Reading an antibody interface with the SunI-like PH domain

The target is a sublancin immunity protein SunI-like PH domain-containing protein from Bacillales, or possibly one domain of it: MVEISVKKIDNNFIIRWQLSKVEIPASEILNVHLDDTYGGDKKAAIRIGLPYGTTDRVVIETKKQTYILFTSNPSAIMKKLSA

The starting binder is an antibody Fv: VH: EVQLVESGGGLVQPGGSLRLSCAASGFTLSDYWMNWVRQAPGKGLEWVGEIKDVFGIITTHYAESVKGRFTISRDDSKNSLYLQMNSLKTEDTAVYYCARLGRPTSTERDILDKKGPWGQGTTVTVSS VL: DIVMTQTPLSLSVTPGQPASISCKSSQSVLTSAGKNYFNWVLQKPGQSPQRLIYEGSNRDSGVPDRFSGSGSGTDFTLKISRVEAEDVGVYYCMQTLDNPTFGQGTKLEIK

Structure prediction before any mutation:
Amino acid sequence: MVEISVKKIDNNFIIRWQLSKVEIPASEILNVHLDDTYGGDKKAAIRIGLPYGTTDRVVIETKKQTYILFTSNPSAIMKKLSA
Amino acid sequence: EVQLVESGGGLVQPGGSLRLSCAASGFTLSDYWMNWVRQAPGKGLEWVGEIKDVFGIITTHYAESVKGRFTISRDDSKNSLYLQMNSLKTEDTAVYYCARLGRPTSTERDILDKKGPWGQGTTVTVSS
Amino acid sequence: DIVMTQTPLSLSVTPGQPASISCKSSQSVLTSAGKNYFNWVLQKPGQSPQRLIYEGSNRDSGVPDRFSGSGSGTDFTLKISRVEAEDVGVYYCMQTLDNPTFGQGTKLEIK
Repeated sequence: MVEISVKKIDNNFIIRWQLSKVEIPASEILNVHLDDTYGGDKKAAIRIGLPYGTTDRVVIETKKQTYILFTSNPSAIMKKLSA
Repeated sequence: EVQLVESGGGLVQPGGSLRLSCAASGFTLSDYWMNWVRQAPGKGLEWVGEIKDVFGIITTHYAESVKGRFTISRDDSKNSLYLQMNSLKTEDTAVYYCARLGRPTSTERDILDKKGPWGQGTTVTVSS
Repeated sequence: DIVMTQTPLSLSVTPGQPASISCKSSQSVLTSAGKNYFNWVLQKPGQSPQRLIYEGSNRDSGVPDRFSGSGSGTDFTLKISRVEAEDVGVYYCMQTLDNPTFGQGTKLEIK
């Protein structure tokens, strides 16, 4: 199972899954939260990871983009963000 | 009980310096984005600056009118927010509030406590 | 900065009558997540400001249901269905999408 990687480099969050890479400046983040929906109404959201399994999601909202991280272990993602 | 208490206001001459403090109780200040807001006598509210904490990445942002003169800092061991004000001008005369402006933190833990308290304010008078 | 423009700047209202305050932002405060980063704040005489409405339309805990917020994007409205004496004060709109900014304030008085 390929795991979503989250790292902090300088003032950016670097999110990788398989060959995908997303860089998010901390200054652009508006909110980070857990969401147990599939985000069906968030048309502009960028989806990272496999959408199956448990319904918990880590949602990263920025001024212009919303990112939805599909993970079976959202608390581990939140801990990596806090590290 | 959630509370913010400002202190350190006073009378100062133009060009002088002053440091305001804001003590938080009932919540962990570092879990929230904290703001300074001021209100000149008889005027409306004006945002002064913000300290953001996004999973340990700390950034500060300032209104153009105070940029380069004011510095926001935080002491987590004292659960306190500070505003260092240098090169004060008469236009800086105001009541200064620290506030949790209701912007969500970066954690789900605080989703139910989105309403931020405002302190009672501390008065800064810049006059010769 | 996002400029917030309130109208009117002053209201004088007979008790029991409705009141309405408009706020327009220079840019949309609605994100791709469908959230409006928009609040209404009340400052009663001699008191610190307090939030009434968040995300454009949600009442904070303890706010009477005679207060309602509506609108999205750039146009927002605060309505008080029946003004009471305790509603006196200055009402501010505020956005938190970017560096927070406030409207000029609307002073509500009882006539």

Heavy and light chain residues carry the prefixes H: and L:, and residues without a prefix belong to the target. Numbering runs sequentially along each chain and follows no antibody scheme. All structures and binding effects here are computed predictions; none has been measured.

In the starting model, H:Val54, H:Phe55 and H:Ile57 of CDR-H2 cover a mostly hydrophobic patch around Phe13. CDR-H3 lies along the strand from Asn31 to Leu34, and H:Trp33 rests on the adjacent Leu30. The light chain also meets Leu30 and makes polar contacts with Glu61, Lys63 and Thr66. Each candidate is built on the running best, initially this design, and compared with it.

The first candidate combines H:p.Phe55Thr with H:p.Ser106Asp and is a far poorer predicted binder. The original ring lies among Phe13, Val32, Met78, Leu81 and Ser82, while H:Ser106 touches Val32. Threonine probably cannot cover so much surface, and aspartate may bring charge against nonpolar neighbours, but the model cannot place this variant reliably.

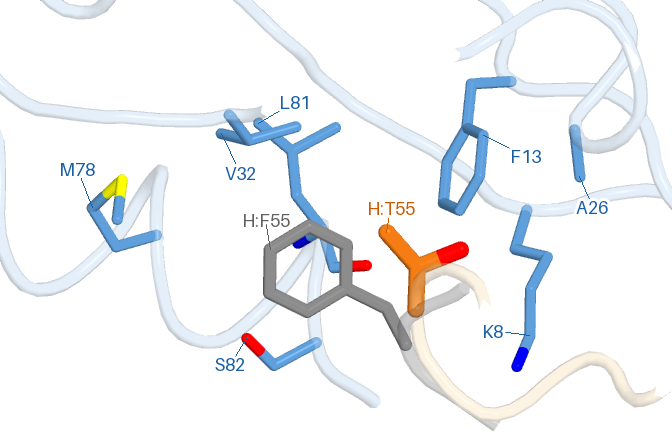
H:p.Phe55Thr near Phe13, Val32, Met78 and Leu81, with the old side chain gray, the new one orange and target residues blue. Here and below, any dashes link polar atoms that lie close in one sampled model; the text counts only contacts that most of the models share.

With L:p.Ser32Glu, L:p.Leu97Met and L:p.Asp98Pro, predicted affinity falls. Beforehand, L:Ser32 hydrogen-bonds to Thr66, L:Leu97 leans on Leu30, and L:Asp98 forms a salt bridge with Lys63. The new arrangement is uncertain, although proline cannot supply that salt bridge and glutamate may be too long to replace serine.

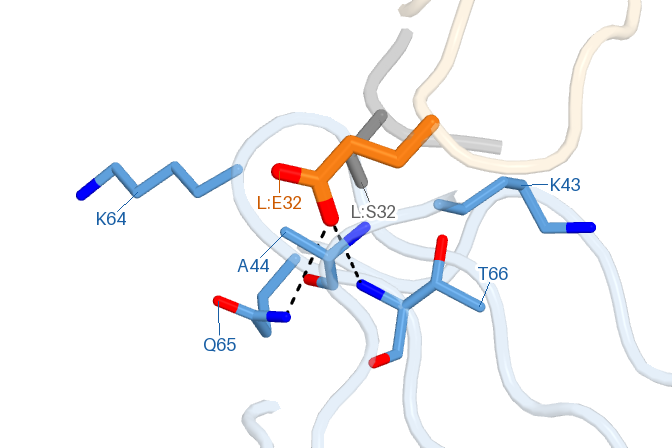
L:p.Ser32Glu beside Lys64, Gln65 and Thr66.

Pairing H:p.Ile57Trp with H:p.Ser106Asp is predicted to weaken binding greatly. The isoleucine fits against Lys8, Asn11, Phe13 and Ala26, where an indole may be too bulky. No dependable pose emerges, however, and the aspartate introduced beside Val32 could equally be responsible.

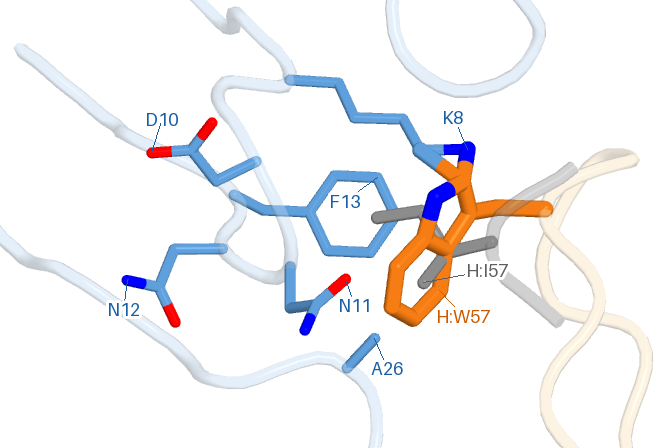
H:p.Ile57Trp among Lys8, Asn11, Phe13 and Ala26.

The next candidate carries H:p.Thr105Ile, H:p.Thr107Ser and H:p.Leu112Pro, and the modelled interaction gets stronger. H:Ser107 makes a backbone-to-backbone hydrogen bond with Val32, which the threonine only grazes, and H:Asp110 comes to rest against His33. H:Ile105 gives up a backbone hydrogen bond to Asn31 and merely skims the strand, while neither H:Leu112 nor H:Pro112 makes a lasting contact. The mutations may together reshape the loop for pairing with the strand. All three enter the running best.

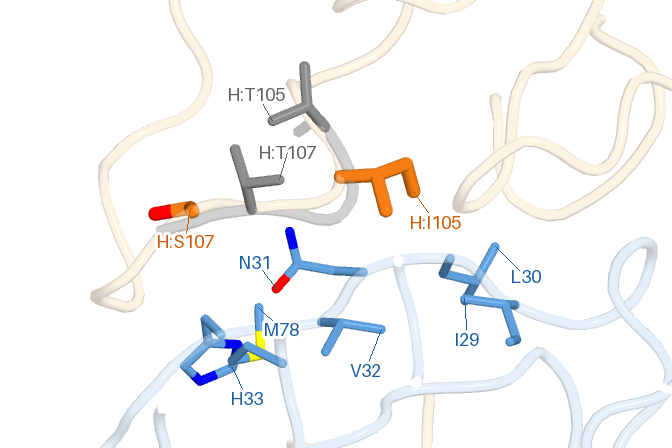
H:p.Thr105Ile and H:p.Thr107Ser along Asn31, Val32 and His33.

With H:p.Ile57Pro, H:p.Asp110Asn and L:p.Leu97Val, predicted affinity falls steeply. The original residues supply a contact with the Phe13 patch, a contact with His33 and a light touch on Leu30 and Lys63, respectively. Proline might distort CDR-H2, but the resulting complex is too uncertain to assign a cause.

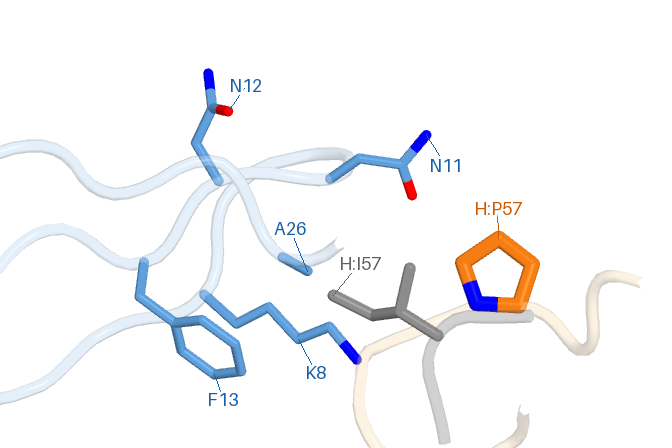
H:p.Ile57Pro facing Asn11, Phe13 and Ala26.

Together, H:p.Phe55Leu and H:p.Ile57Leu give a much poorer predicted binder. H:Leu55 keeps the backbone hydrogen bond to Lys8 and still meets Phe13, Val32 and Leu81, but no longer reaches Met78 or Ser82. H:Leu57 loses Lys8. Elsewhere, H:Val54 parts from Phe13 and L:Ala33 from Thr66, although H:Ile105 gains Val32. Both replacements are hydrophobic, which suggests that this patch needs a matching shape as well as nonpolar chemistry.

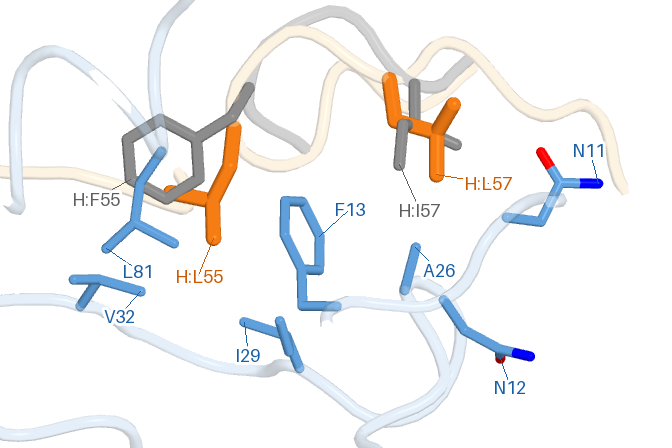
H:p.Phe55Leu and H:p.Ile57Leu with Phe13, Ala26, Val32 and Leu81.

The combination of H:p.Ile57Ser and L:p.Asp98Gln is predicted to diminish binding. Serine hydrogen-bonds to Asn11 but leaves Lys8, Phe13 and Ala26, and neutral glutamine reduces the Lys63 salt bridge to a glancing contact. The new hydrogen bond apparently does not repay the lost packing and charge pairing.

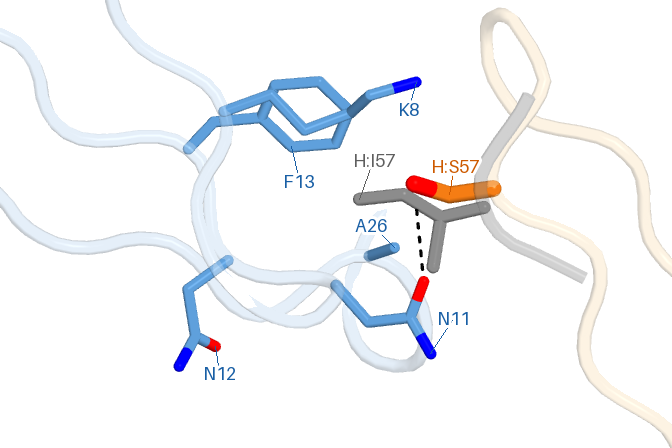
H:p.Ile57Ser next to Asn11, Phe13 and Ala26.

After H:p.Val54Asp, H:p.Ile57Trp and L:p.Thr31Val, the modelled interaction gets far weaker. H:Val54 ordinarily sits against Phe13, Ala26 and Ile29, sharing the patch with H:Ile57, whereas L:Thr31 only brushes Leu30 and Thr62. Burying a carboxylate beside an enlarged side chain is plausibly costly, though there is no trustworthy pose to confirm it.

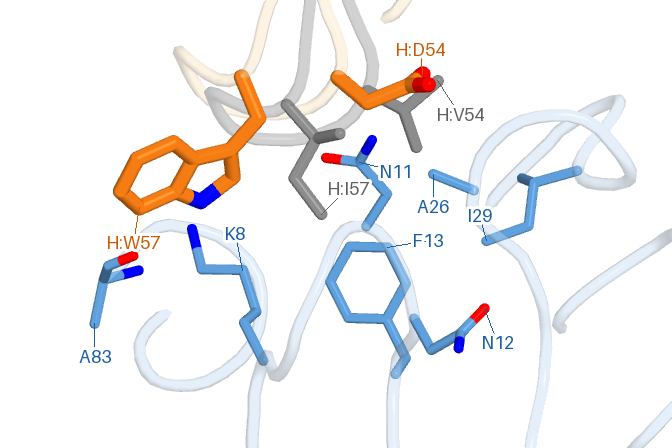
H:p.Val54Asp and H:p.Ile57Trp, laid onto the earlier design's pose, near Phe13, Ala26 and Ile29.

A candidate with H:p.Phe55Leu, H:p.Asp110Gly and L:p.Leu97Phe is a poorer predicted binder. H:Leu55 again falls short of Met78, and glycine has no side chain to lay against His33. L:Phe97 does press more closely on Leu30 and Lys63, and H:Pro104 gains a backbone hydrogen bond with Val32, but the losses seem to outweigh these additions.

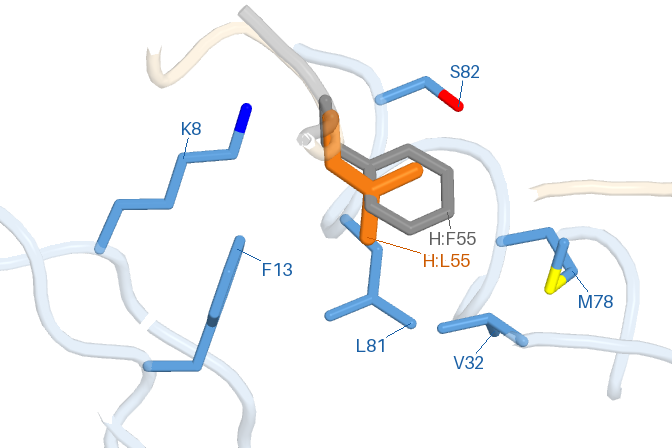
H:p.Phe55Leu among Phe13, Val32, Met78, Leu81 and Ser82.

The single mutation L:p.Pro100Thr is predicted to boost binding. Neither proline nor threonine at this CDR-L3 position holds a contact with the target. The gains appear on the heavy chain, where H:Lys52 hydrogen-bonds to the Ile29 backbone and H:Arg103 forms a salt bridge with Glu61. The effect therefore seems indirect, perhaps because removing the proline lets neighbouring loops settle differently. This candidate becomes the running best.

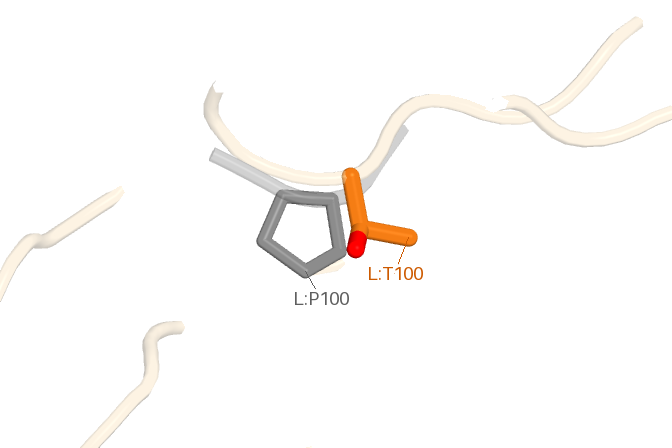
L:p.Pro100Thr, with no target residue close enough to be drawn.

Introducing H:p.Phe55Leu, H:p.Arg103Tyr and H:p.Ser106Gly is predicted to weaken binding sharply. Leucine once more misses Met78, and tyrosine gives up the Glu61 salt bridge while only skimming Asn31. H:Gly106 pairs with the Val32 backbone, where serine makes just a faint contact, but H:Ile105 and H:Ser107 lose their own backbone bonds to that residue. Packing, charge pairing and loop alignment may all contribute.

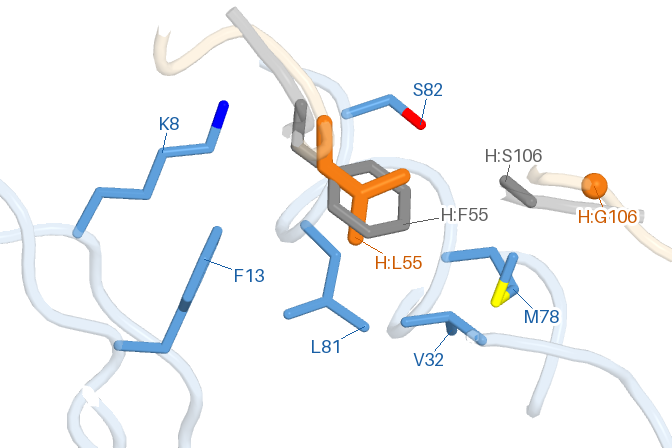
H:p.Phe55Leu and H:p.Ser106Gly around Phe13, Val32 and Met78.

When H:p.Lys52Asn joins H:p.Asp110Met, predicted affinity falls. The shorter asparagine does not keep the lysine's hydrogen bond to the Ile29 backbone. Methionine removes a negative charge close to Glu61 but also lets go of His33. In the same loop, H:Arg103 loses Asn31 and Glu61, and H:Pro104 loses its backbone bond to Asn31. Any relief of repulsion, even with a new contact between H:His61 and Ser27, appears too small to compensate.

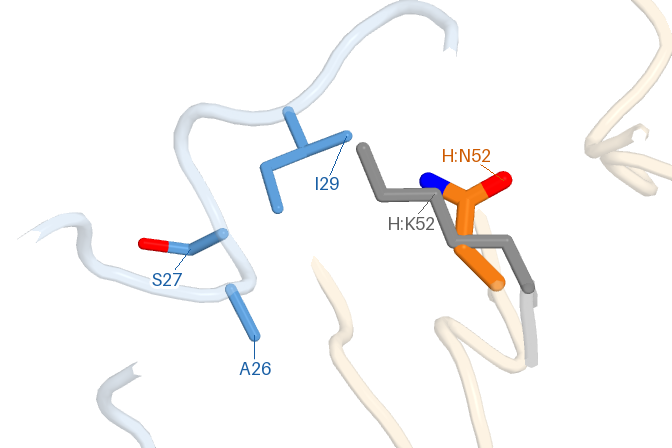
H:p.Lys52Asn near Ala26, Ser27 and Ile29.

Pairing H:p.Trp33Ala with H:p.Asp110Asn gives a better predicted binder. Asparagine is about the size of aspartate and keeps the His33 contact without placing a like charge near Glu61. H:Ser107 also gains a hydrogen bond to Asn31, while H:Ala33 gives up the tryptophan's contact with Leu30. Reduced repulsion is a plausible explanation, but neither mutation is tested alone. The steep predicted loss in the earlier candidate with H:Asn110 may thus come from the mutations that accompany it there. H:Ala33 and H:Asn110 both enter the running best.

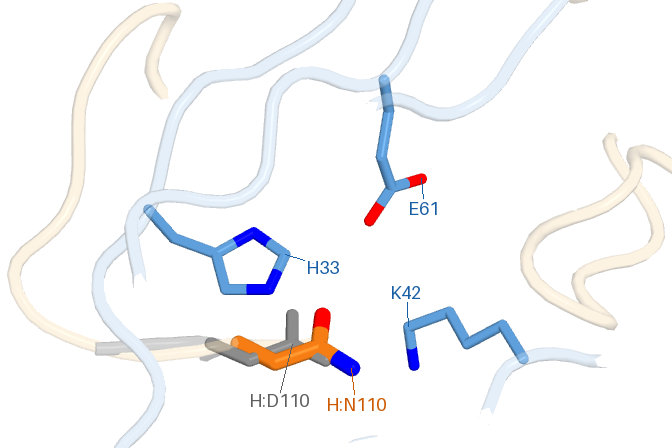
H:p.Asp110Asn beside His33, Lys42 and Glu61.

With H:p.Ile57Arg, H:p.Ser107Ile and L:p.Asn99Ser, the modelled interaction gets much weaker. Arginine reaches the Asp10 backbone but leaves Phe13 and brings a positive charge close to Lys8. H:Ile107 keeps the backbone bond with Val32 and touches His33, yet lacks the serine's hydrogen bond to Asn31. L:Ser99 drops a faint contact with Lys63, and the salt bridge from H:Arg103 to Glu61 disappears. Repulsion and lost contacts probably act together.

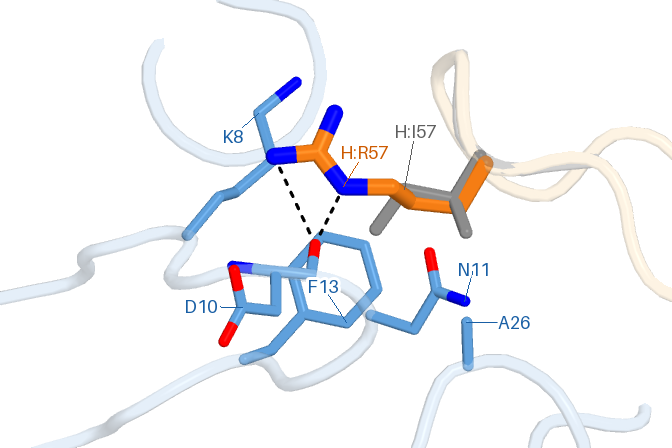
H:p.Ile57Arg with Lys8, Asp10, Asn11 and Phe13.

The mutations H:p.Ile105Val and H:p.Asn110Pro are predicted to diminish binding. Their own contacts do not explain this, since valine retains the backbone bond with Val32 and proline still rests on His33. Elsewhere, H:Lys52 separates from Ser27 and H:Ser107 loses its bond to Asn31, so a change in loop shape may be spreading across the interface.

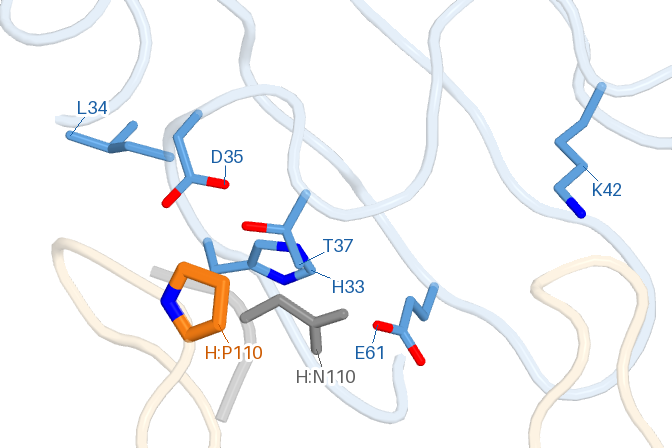
H:p.Asn110Pro near His33, Leu34, Lys42 and Glu61.

On its own, H:p.Ser106Trp leaves predicted affinity about the same. The indole lies against Val32 and Met78, which serine only grazes, and H:Glu108 gains a backbone bond with Leu34, while H:Phe55 loses Ser82. There appears to be room for a large side chain here, but added contact does not necessarily raise predicted affinity. The running best keeps serine.

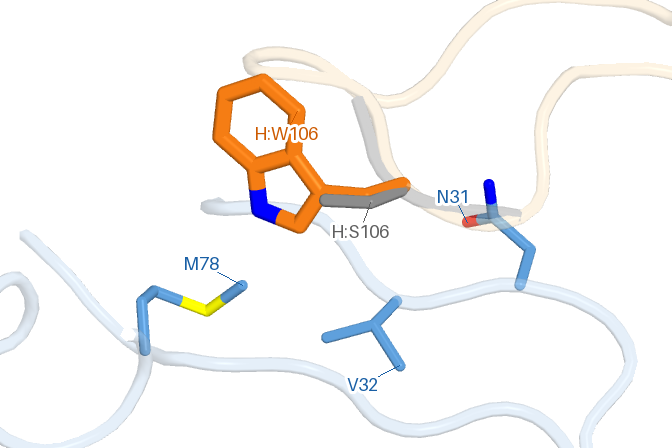
H:p.Ser106Trp beside Asn31, Val32 and Met78.

Combining H:p.Lys52Ile, H:p.Arg109Asn and L:p.Ala33Leu yields a poorer predicted binder. Isoleucine cannot donate the lysine's side-chain hydrogen bonds to the Ser27 and Ile29 backbones, and H:Asn109 loses a light touch on His33 and Leu34. L:Leu33 adds Val59 to its contacts, but both it and L:Ser32 lose a hydrogen bond to Thr66. L:Thr31 and L:Tyr37 gain contacts with Glu61 as H:Arg103 loses Glu61 and Asn31. The new contacts apparently do not make up for the polar ones removed.

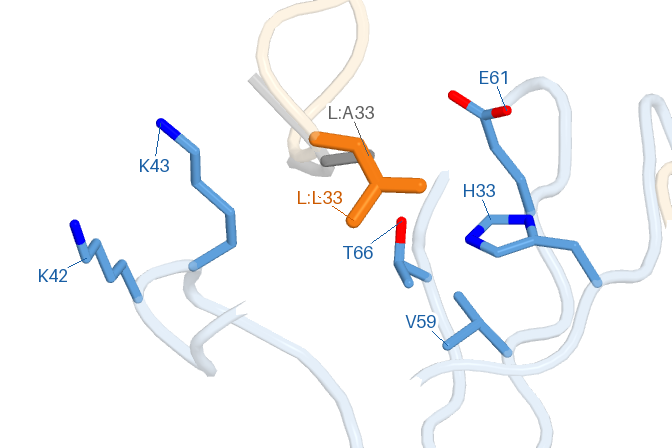
L:p.Ala33Leu among Val59, Glu61 and Thr66.

The best design overall carries H:p.Trp33Ala, H:p.Thr105Ile, H:p.Thr107Ser, H:p.Asp110Asn, H:p.Leu112Pro and L:p.Pro100Thr. It is a far better predicted binder than the starting design, and its interface is modelled with confidence. Its sequence is: VH: EVQLVESGGGLVQPGGSLRLSCAASGFTLSDYAMNWVRQAPGKGLEWVGEIKDVFGIITTHYAESVKGRFTISRDDSKNSLYLQMNSLKTEDTAVYYCARLGRPISSERNIPDKKGPWGQGTTVTVSS VL: DIVMTQTPLSLSVTPGQPASISCKSSQSVLTSAGKNYFNWVLQKPGQSPQRLIYEGSNRDSGVPDRFSGSGSGTDFTLKISRVEAEDVGVYYCMQTLDNTTFGQGTKLEIK

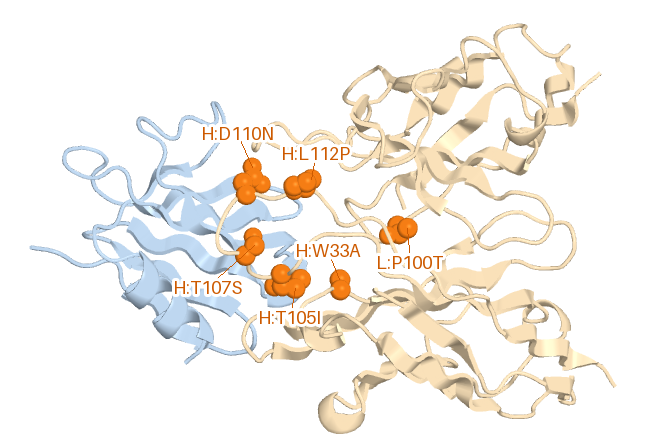
The whole final complex, with the target pale blue, the binder pale orange and the side chains that differ from the start as orange spheres.

Against this target, the predictions favor a closely fitted hydrophobic CDR-H2 over the Phe13 patch, with the aromatic H:Phe55 reaching Met78 and the branched aliphatic H:Val54 and H:Ile57 alongside it. Every candidate that alters one of these is a poorer predicted binder, although each carries more than one mutation. Nearby, they favor a long hydrogen-bond donor, H:Lys52, for the Ser27 and Ile29 backbones.

In CDR-H3, they favor backbone pairing with Val32 through H:Ile105 and H:Ser107, with the small polar serine also bonding to Asn31. Around Glu61, the preferred arrangement is the positive H:Arg103 together with the neutral H:Asn110, which still touches His33. On the light chain, the small L:Ser32 and L:Ala33 bond to Thr66, L:Tyr37 bonds to Glu61, and the acidic L:Asp98 pairs with Lys63. L:Thr100 is preferred to proline despite having no contact of its own.

The predictions argue against charged, polar or ill-fitting side chains on the hydrophobic patch, against like charges near Lys8 or Glu61, and against trading salt bridges or backbone hydrogen bonds for extra bulk.